Designing a nanobody against a MoaD/ThiS family protein

The target is a MoaD/ThiS family protein from a Nitrospinota bacterium, with the sequence: MRIILLPKGEEQEFSGRRRVAEVLKALDILPETVLVVKDNTLVTADEMVEADAVLRIIPVISGGHSGEMYQVS

The binder is a nanobody that starts as: EVQLVESGGGLVQAGGSLRLSCAASGRTSSIEVLGWFRQAPGKERTFVARIYTGNGPTYYADSVKGRFTISRDNAKNTVYLQMNSLKPEDTAIYYCAALELSGDGYLEIYWGQGTQVTVSS

The site spans target helix residues such as Pro31, Glu32 and Val60, strand residues including Leu35 and Val37, and loops at Asn40 to Glu47 and Glu68 to Ser73. All structures and binding changes here are computed, not measured. Numbering runs sequentially along each chain, without an antibody scheme. Every replacement is made in the binder, on the best design so far, called the current lead.

1. The starting nanobody has no reliably modelled position on the target, so its CDR3 residue Tyr106 has no assignable contacts. What is the verdict on Tyr106Trp? Prediction: neutral. Exchanging one aromatic ring for another leaves the placement uncertain, and the starting design stays.

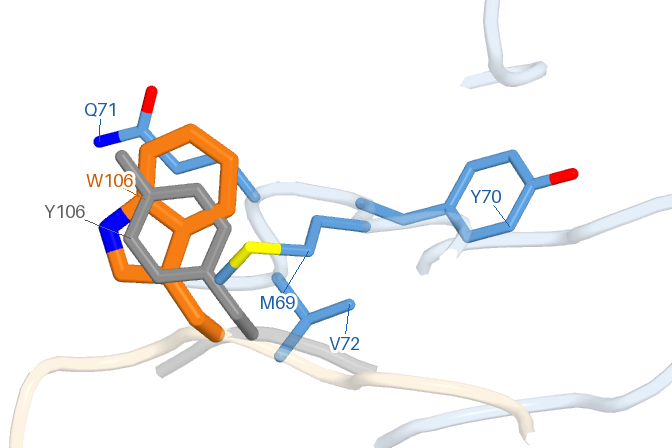
Tyr106Trp near target Met69 to Val72, with the old side chain gray, the new orange and target residues blue. Here and below, any dashes link polar atoms that lie close in one sampled model; the text follows the consensus of the predictions, so the two can differ.

2. Arg50His and Tyr52Leu in CDR2 accompany Tyr106Trp, again with no known contacts. True or false: modelled binding changes very little. Prediction: false; it deteriorates. No dependable complex explains why, but since Tyr106Trp alone is neutral, the CDR2 changes are the likelier cause.

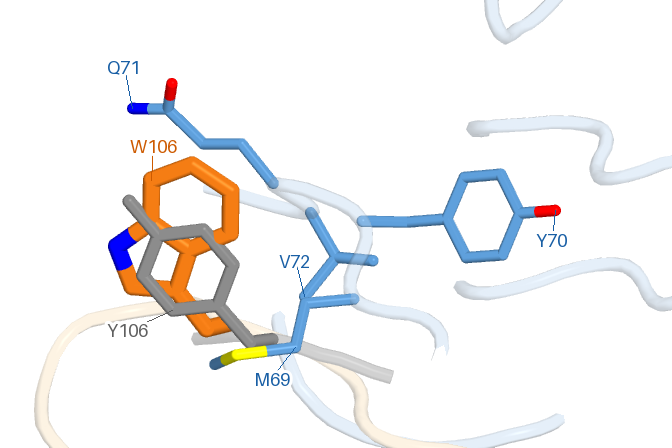
Tyr106Trp beside target Met69, Tyr70, Gln71 and Val72.

3. Is expected binding lower or higher after Arg50Lys in CDR2 with Leu101Val, Gly103Gln and Ile109Leu in CDR3? Prediction: lower. The nanobody remains unplaced, so contacts offer no explanation.

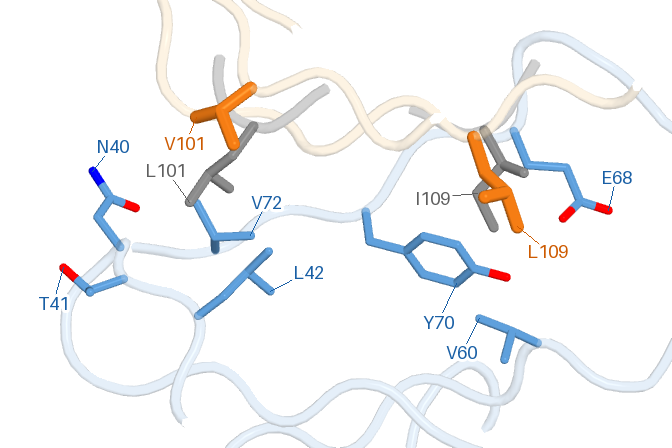
Ile109Leu and Leu101Val with target Asn40, Leu42, Glu68 and Tyr70.

4. Does the starting design lose or gain predicted affinity with Gly54Arg in CDR2 plus Gly103Ser and Tyr106Ile in CDR3? Prediction: it gains, and becomes the current lead. A defined complex appears. Arg54 forms a salt bridge with target Glu47 and hydrogen-bonds to the backbone of target Leu42. The Ser103 backbone bonds to target Asn40, and Ile106 rests against target Met69. Charge pairing plausibly helps fix the orientation, though no replacement is tested alone.

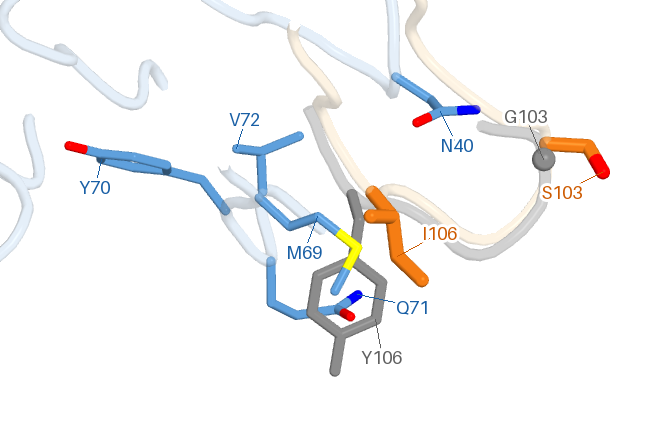
Tyr106Ile and Gly103Ser with target Asn40 and Met69.

5. Arg54Thr, Leu101Gly, Ile106Pro and Glu108Arg come together. Arg54 holds target Leu42 and Glu47, Leu101 touches target Asn40 and Thr41, and the other two meet target Met69. Is this modelled as a poorer binder? Prediction: yes, far poorer. The placement becomes uncertain, perhaps because the salt bridge and packing vanish while proline constrains CDR3.

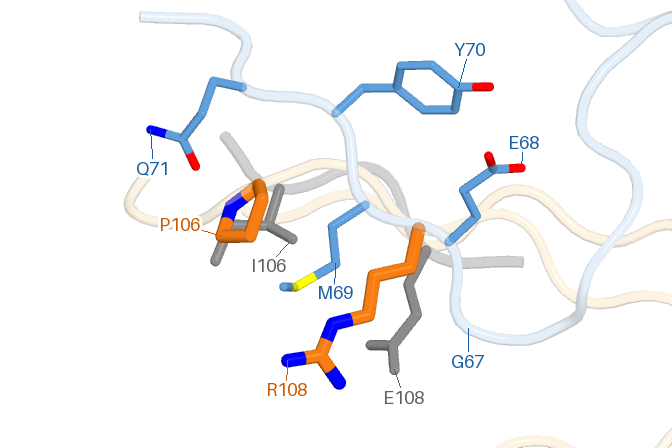
Glu108Arg and Ile106Pro along target Gly67 to Gln71.

6. Glu32 in the binder's CDR1 lies against target Leu42 and hydrogen-bonds to its backbone. True or false: Glu32Phe would boost computed affinity. Prediction: false; it falls sharply. No reliable complex remains. Phenylalanine's side chain cannot make that bond and may be too bulky here.

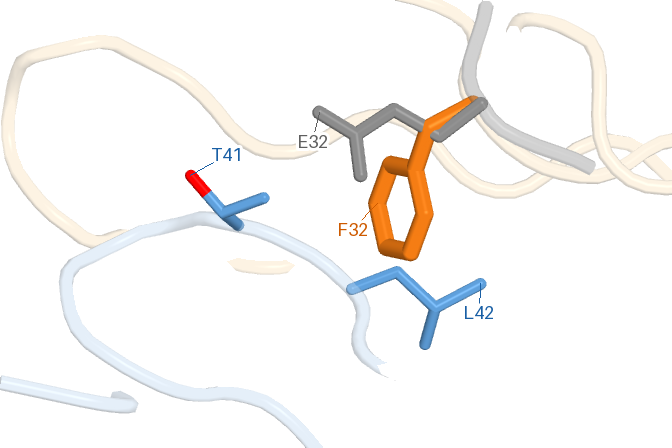
Glu32Phe beside target Thr41 and Leu42.

7. Tyr59 in CDR2 contacts target Pro31, Glu32 and Ala45. Gly105 and Leu107 pair backbone to backbone with target Val72 and Tyr70, while Ile106 touches target Met69. What is the verdict on Tyr59Trp, Gly105Ser, Ile106Leu and Leu107Ser? Prediction: strongly detrimental. The binder loses its defined position, possibly because three neighbouring changes disturb the backbone pairing, though the larger ring could also contribute.

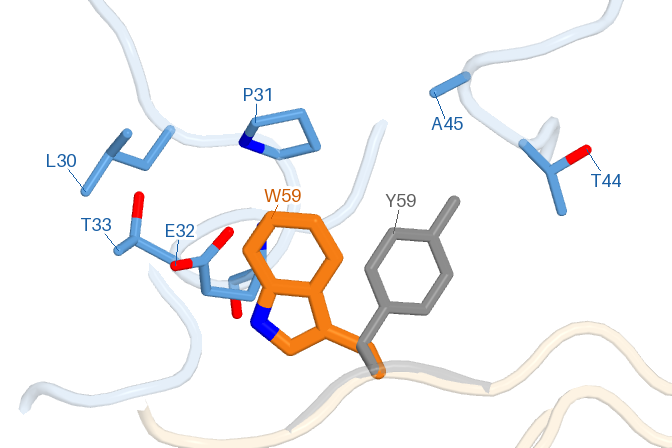
Tyr59Trp overlaid on the earlier pose, near target Pro31, Glu32 and Ala45.

8. Arg50 hydrogen-bonds to the target backbone at Pro31, Glu32 and Val34. Arg50Ser comes with Arg54Thr, Tyr59Lys and Glu108Asn, which alter partners of target Glu47, Ala45 and Met69. True or false: predicted binding hardly changes. Prediction: false; it deteriorates greatly. The orientation is no longer clear, plausibly because short side chains cannot reach either arginine's partners.

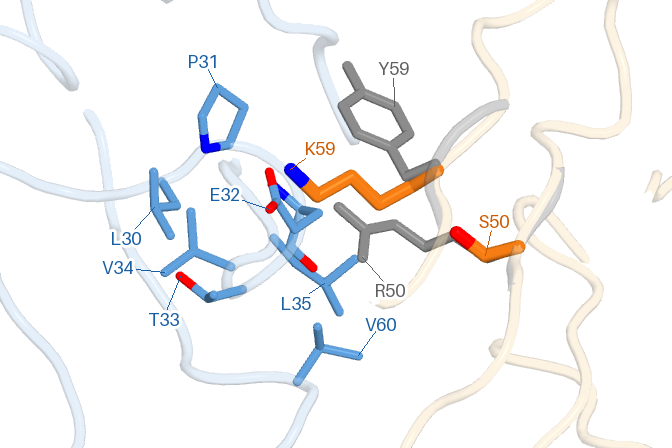
Tyr59Lys and Arg50Ser overlaid on the earlier pose, near target Leu30 to Leu35.

9. Binder Glu32, Tyr52, Leu101 and Gly105 have contacts including target Leu42, Thr44, Thr41 and Val72, respectively. Is modelled binding lower or higher after Glu32Thr, Tyr52Trp, Leu101Arg and Gly105Ala? Prediction: much lower. No trustworthy arrangement emerges. Added bulk at three positions may crowd the target loops, but the effects cannot be separated.

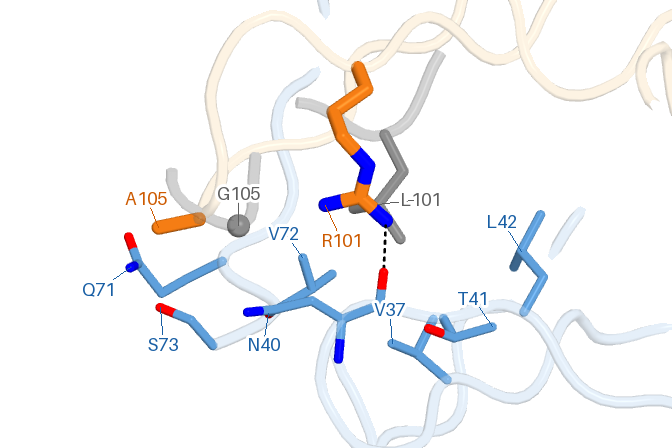
Gly105Ala and Leu101Arg with target Asn40, Thr41, Gln71 and Val72.

10. Besides bonding to the target backbone, Arg50 leans on target Glu32 and Leu35. Does Arg50Ile alone lose or gain expected affinity? Prediction: it loses heavily. The complex becomes ill-defined. Arginine can donate hydrogen bonds to several carbonyl oxygens at once, and a nonpolar side chain apparently cannot compensate.

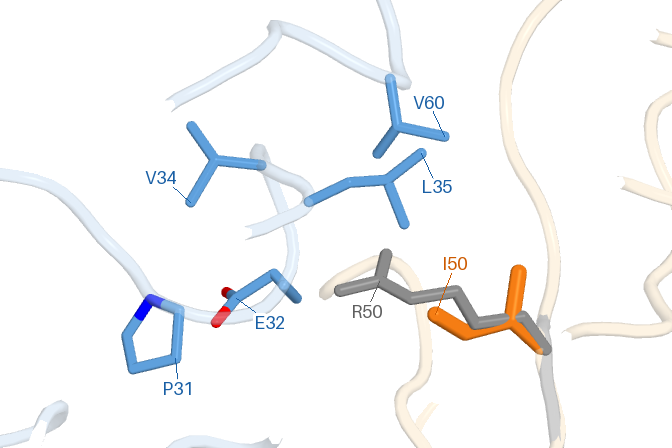
Arg50Ile overlaid on the earlier pose, near target Pro31, Glu32, Val34 and Leu35.

11. Tyr52 touches target Thr44, while the backbone of Gly105 pairs with target Val72 and that of Ile109 with target Gly67 and Glu68. Do Tyr52Leu, Gly105Asn and Ile109Lys make a poorer predicted binder? Prediction: yes, much poorer. Its position is unresolved. Losing glycine's compactness is one possible cause among the three changes.

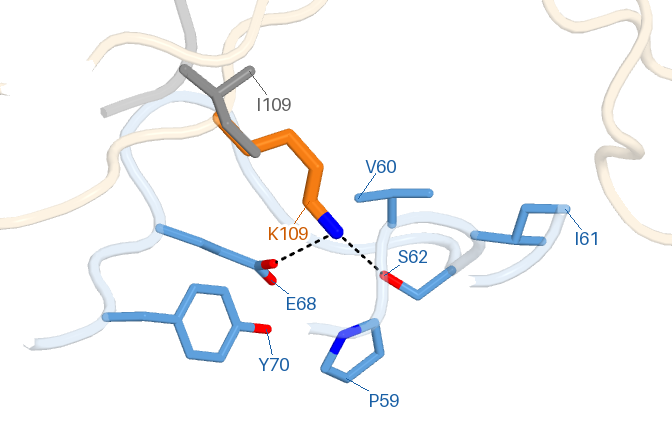
Ile109Lys near target Val60, Ile61, Glu68 and Tyr70.

12. Leu99 in CDR3 sits against target Leu35. True or false: Leu99Trp would raise computed affinity. Prediction: true, and this becomes the current lead. Trp99 keeps that contact and also reaches target Val60, so the broad ring probably covers more hydrophobic surface.

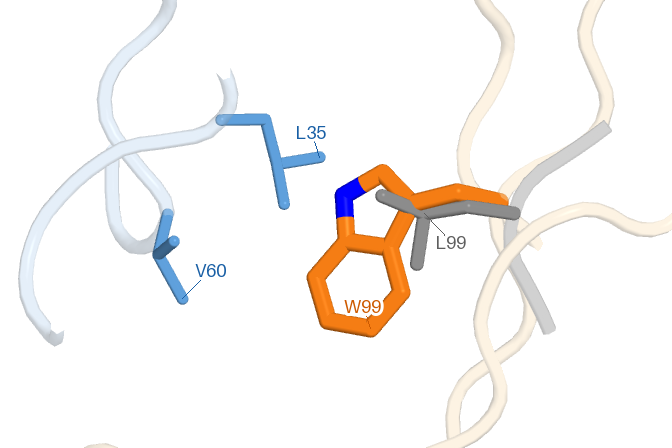
Leu99Trp with target Leu35 and Val60.

13. Leu101 lies against target Asn40 and Thr41. What is the verdict on Leu101Ile? Prediction: neutral, so the current lead stands. Ile101 adds target Val37, Leu42 and Val72, but binder Phe37 leaves target Val60 and Ile61, and binder Ile109 loses a backbone bond. Gains and losses may cancel.

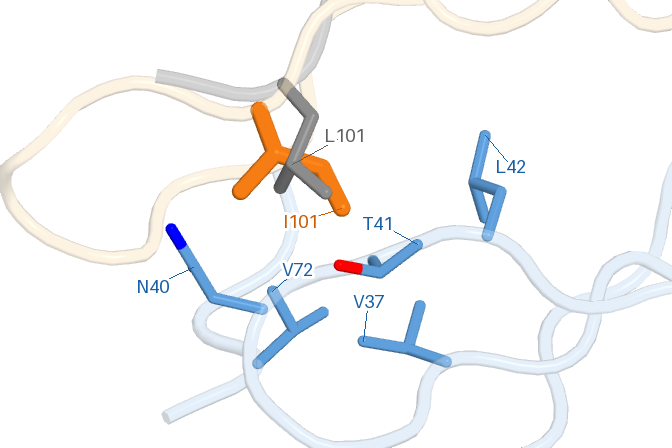
Leu101Ile among target Val37, Asn40, Thr41, Leu42 and Val72.

14. Ile109 pairs with the backbone of target Gly67 and Glu68 and nestles against the latter. True or false: Ile109Val changes modelled binding very little. Prediction: true, and it is not kept. Valine preserves these contacts, presumably because they depend mostly on the main chain.

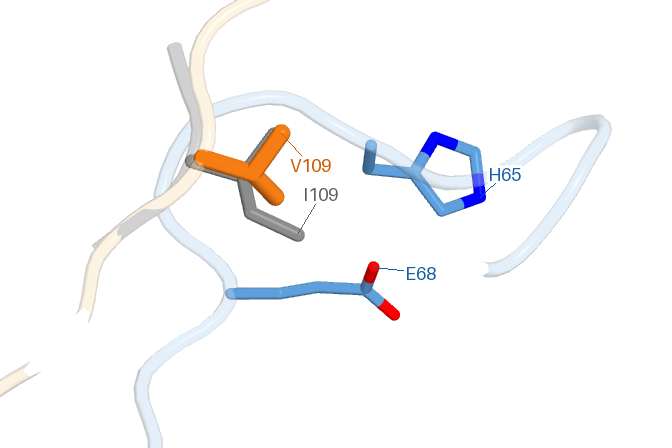
Ile109Val beside target His65 and Glu68.

15. Binder Glu32 touches target Leu42, Arg50 holds the target backbone, Ser103 grazes target Asn40, and Gly105 bonds to target Gln71 and Val72. Is predicted binding lower or higher after Glu32Leu, Arg50Lys, Ser103Thr and Gly105Thr? Prediction: far lower. Leu32 and Thr105 retain their partners, while Thr103 has no stable contact. Lys50 still bonds to target Val34 but no longer to target Pro31 or Glu32, and binder Leu101 leaves target Asn40 and Thr41. Either loss could contribute.

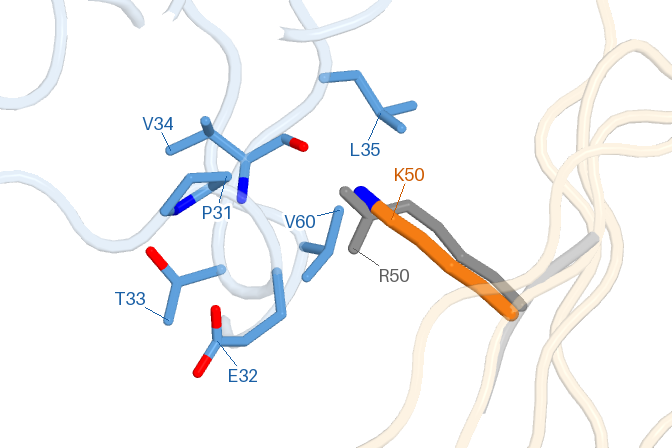
Arg50Lys near target Pro31 to Leu35.

16. Leu101Phe, Ser103His and Gly105Asn alter two residues by target Asn40 and the glycine bonded to target Gln71 and Val72. Is expected affinity lost or gained? Prediction: lost. Phe101 trades target Thr41 for Val72, His103 finds no lasting partner, and Asn105 keeps only the bond to target Val72. The larger side chains may fit poorly between the target loops.

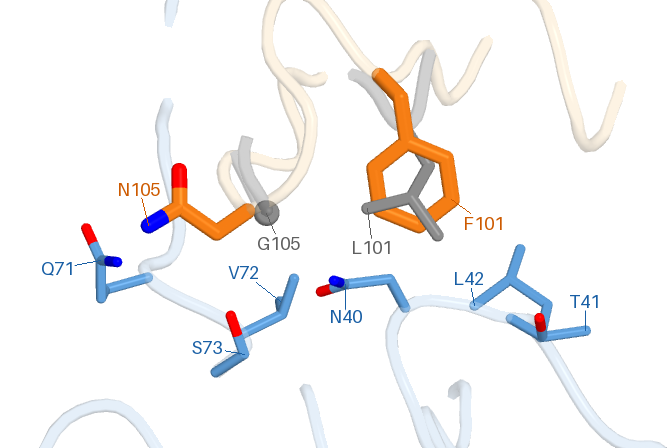
Gly105Asn and Leu101Phe with target Asn40, Thr41, Gln71 and Val72.

17. Tyr59 covers target Pro31 and Glu32 and bonds to target Ala45. Leu101 meets target Asn40 and Thr41, and Glu108 meets target Met69. Do Tyr59Arg, Leu101Ile and Glu108Gly give a poorer modelled binder? Prediction: no, an equivalent one, which is not carried forward. Arg59 keeps the packing without the bond, Ile101 again broadens its contacts, and Gly108 only brushes the target. These shifts may offset one another.

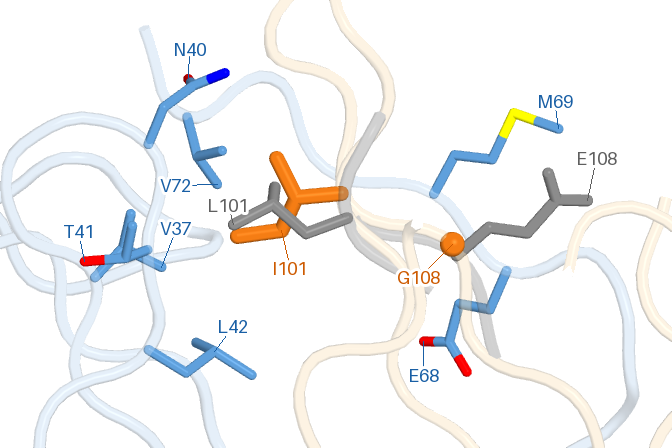
Leu101Ile and Glu108Gly with target Val37, Leu42, Glu68 and Met69.

18. Pro57 in CDR2 rests on target Thr44. True or false: Pro57Val would boost predicted affinity. Prediction: true, and this becomes the current lead. Val57 touches the same residue, but its neighbours gain: Tyr52 meets target Leu42, Arg54 meets target Thr41, and Asn55 hydrogen-bonds to target Thr44. Removing proline's constraint may let CDR2 settle closer.

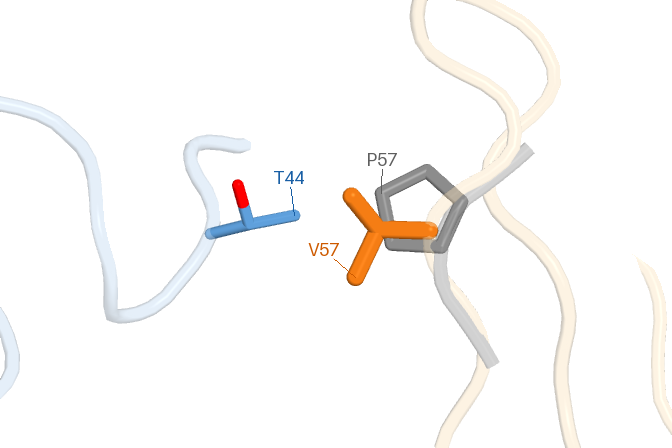
Pro57Val against target Thr44.

19. Binder Glu32 touches target Leu42, Leu101 touches target Asn40 and Thr41, and Ile106 touches target Met69, while Leu34 in CDR1 has no consistent contact. What is the verdict on Glu32Gln, Leu34Met, Leu101Ile and Ile106Val? Prediction: beneficial, and all four are kept. Gln32 hydrogen-bonds to the target backbone at Asn40 and Leu42, and Ile101 adds target Val37 and Val72. Val106 stays on target Met69, Met34 remains without a partner, and binder Trp99 loses target Val60. Glutamine's amide can both donate and accept hydrogen bonds, making it a plausible but unisolated contributor, particularly as Leu101Ile alone is neutral in design 13.

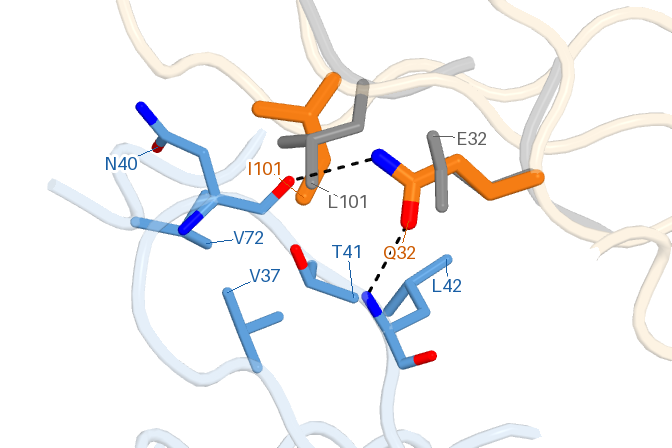
Leu101Ile and Glu32Gln among target Val37, Asn40, Leu42 and Val72.

Design 19 is the best overall, with a confidently modelled interface and far better predicted binding than the start. It carries Glu32Gln, Leu34Met, Gly54Arg, Pro57Val, Leu99Trp, Leu101Ile, Gly103Ser and Tyr106Val, giving: EVQLVESGGGLVQAGGSLRLSCAASGRTSSIQVMGWFRQAPGKERTFVARIYTRNGVTYYADSVKGRFTISRDNAKNTVYLQMNSLKPEDTAIYYCAAWEISSDGVLEIYWGQGTQVTVSS

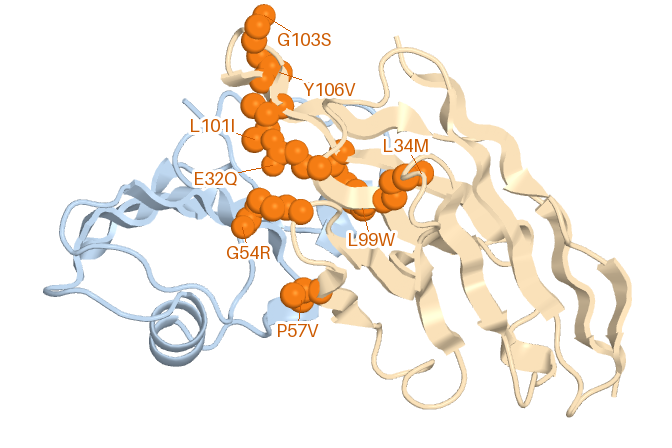
The final complex, with the target pale blue, the binder pale orange and side chains differing from the start as orange spheres.

The predictions favor a binder that hydrogen-bonds to this target's exposed backbone and covers the nearby hydrophobic surface. Position 50 suits arginine, reaching target Pro31, Glu32 and Val34. Arg54 and Gln32, both introduced alongside other changes, engage the target loop from Asn40 to Glu47. In CDR3, Gly105 and Leu107 pair with the target backbone at Val72 and Tyr70.

For packing, the predictions favor tryptophan at binder position 99 against target Leu35 and valine at 57 against target Thr44, with branched aliphatic residues at 101 and 106. Valine at 109 is tolerated, as are arginine at 59 and glycine at 108 in combination with Ile101.

They disfavor isoleucine at binder position 50 and phenylalanine at 32, each very costly alone. Every design replacing Arg50, Tyr52, Arg54 or Gly105 is predicted to bind worse, so these are best preserved, although the evidence for the last three comes only from combined replacements.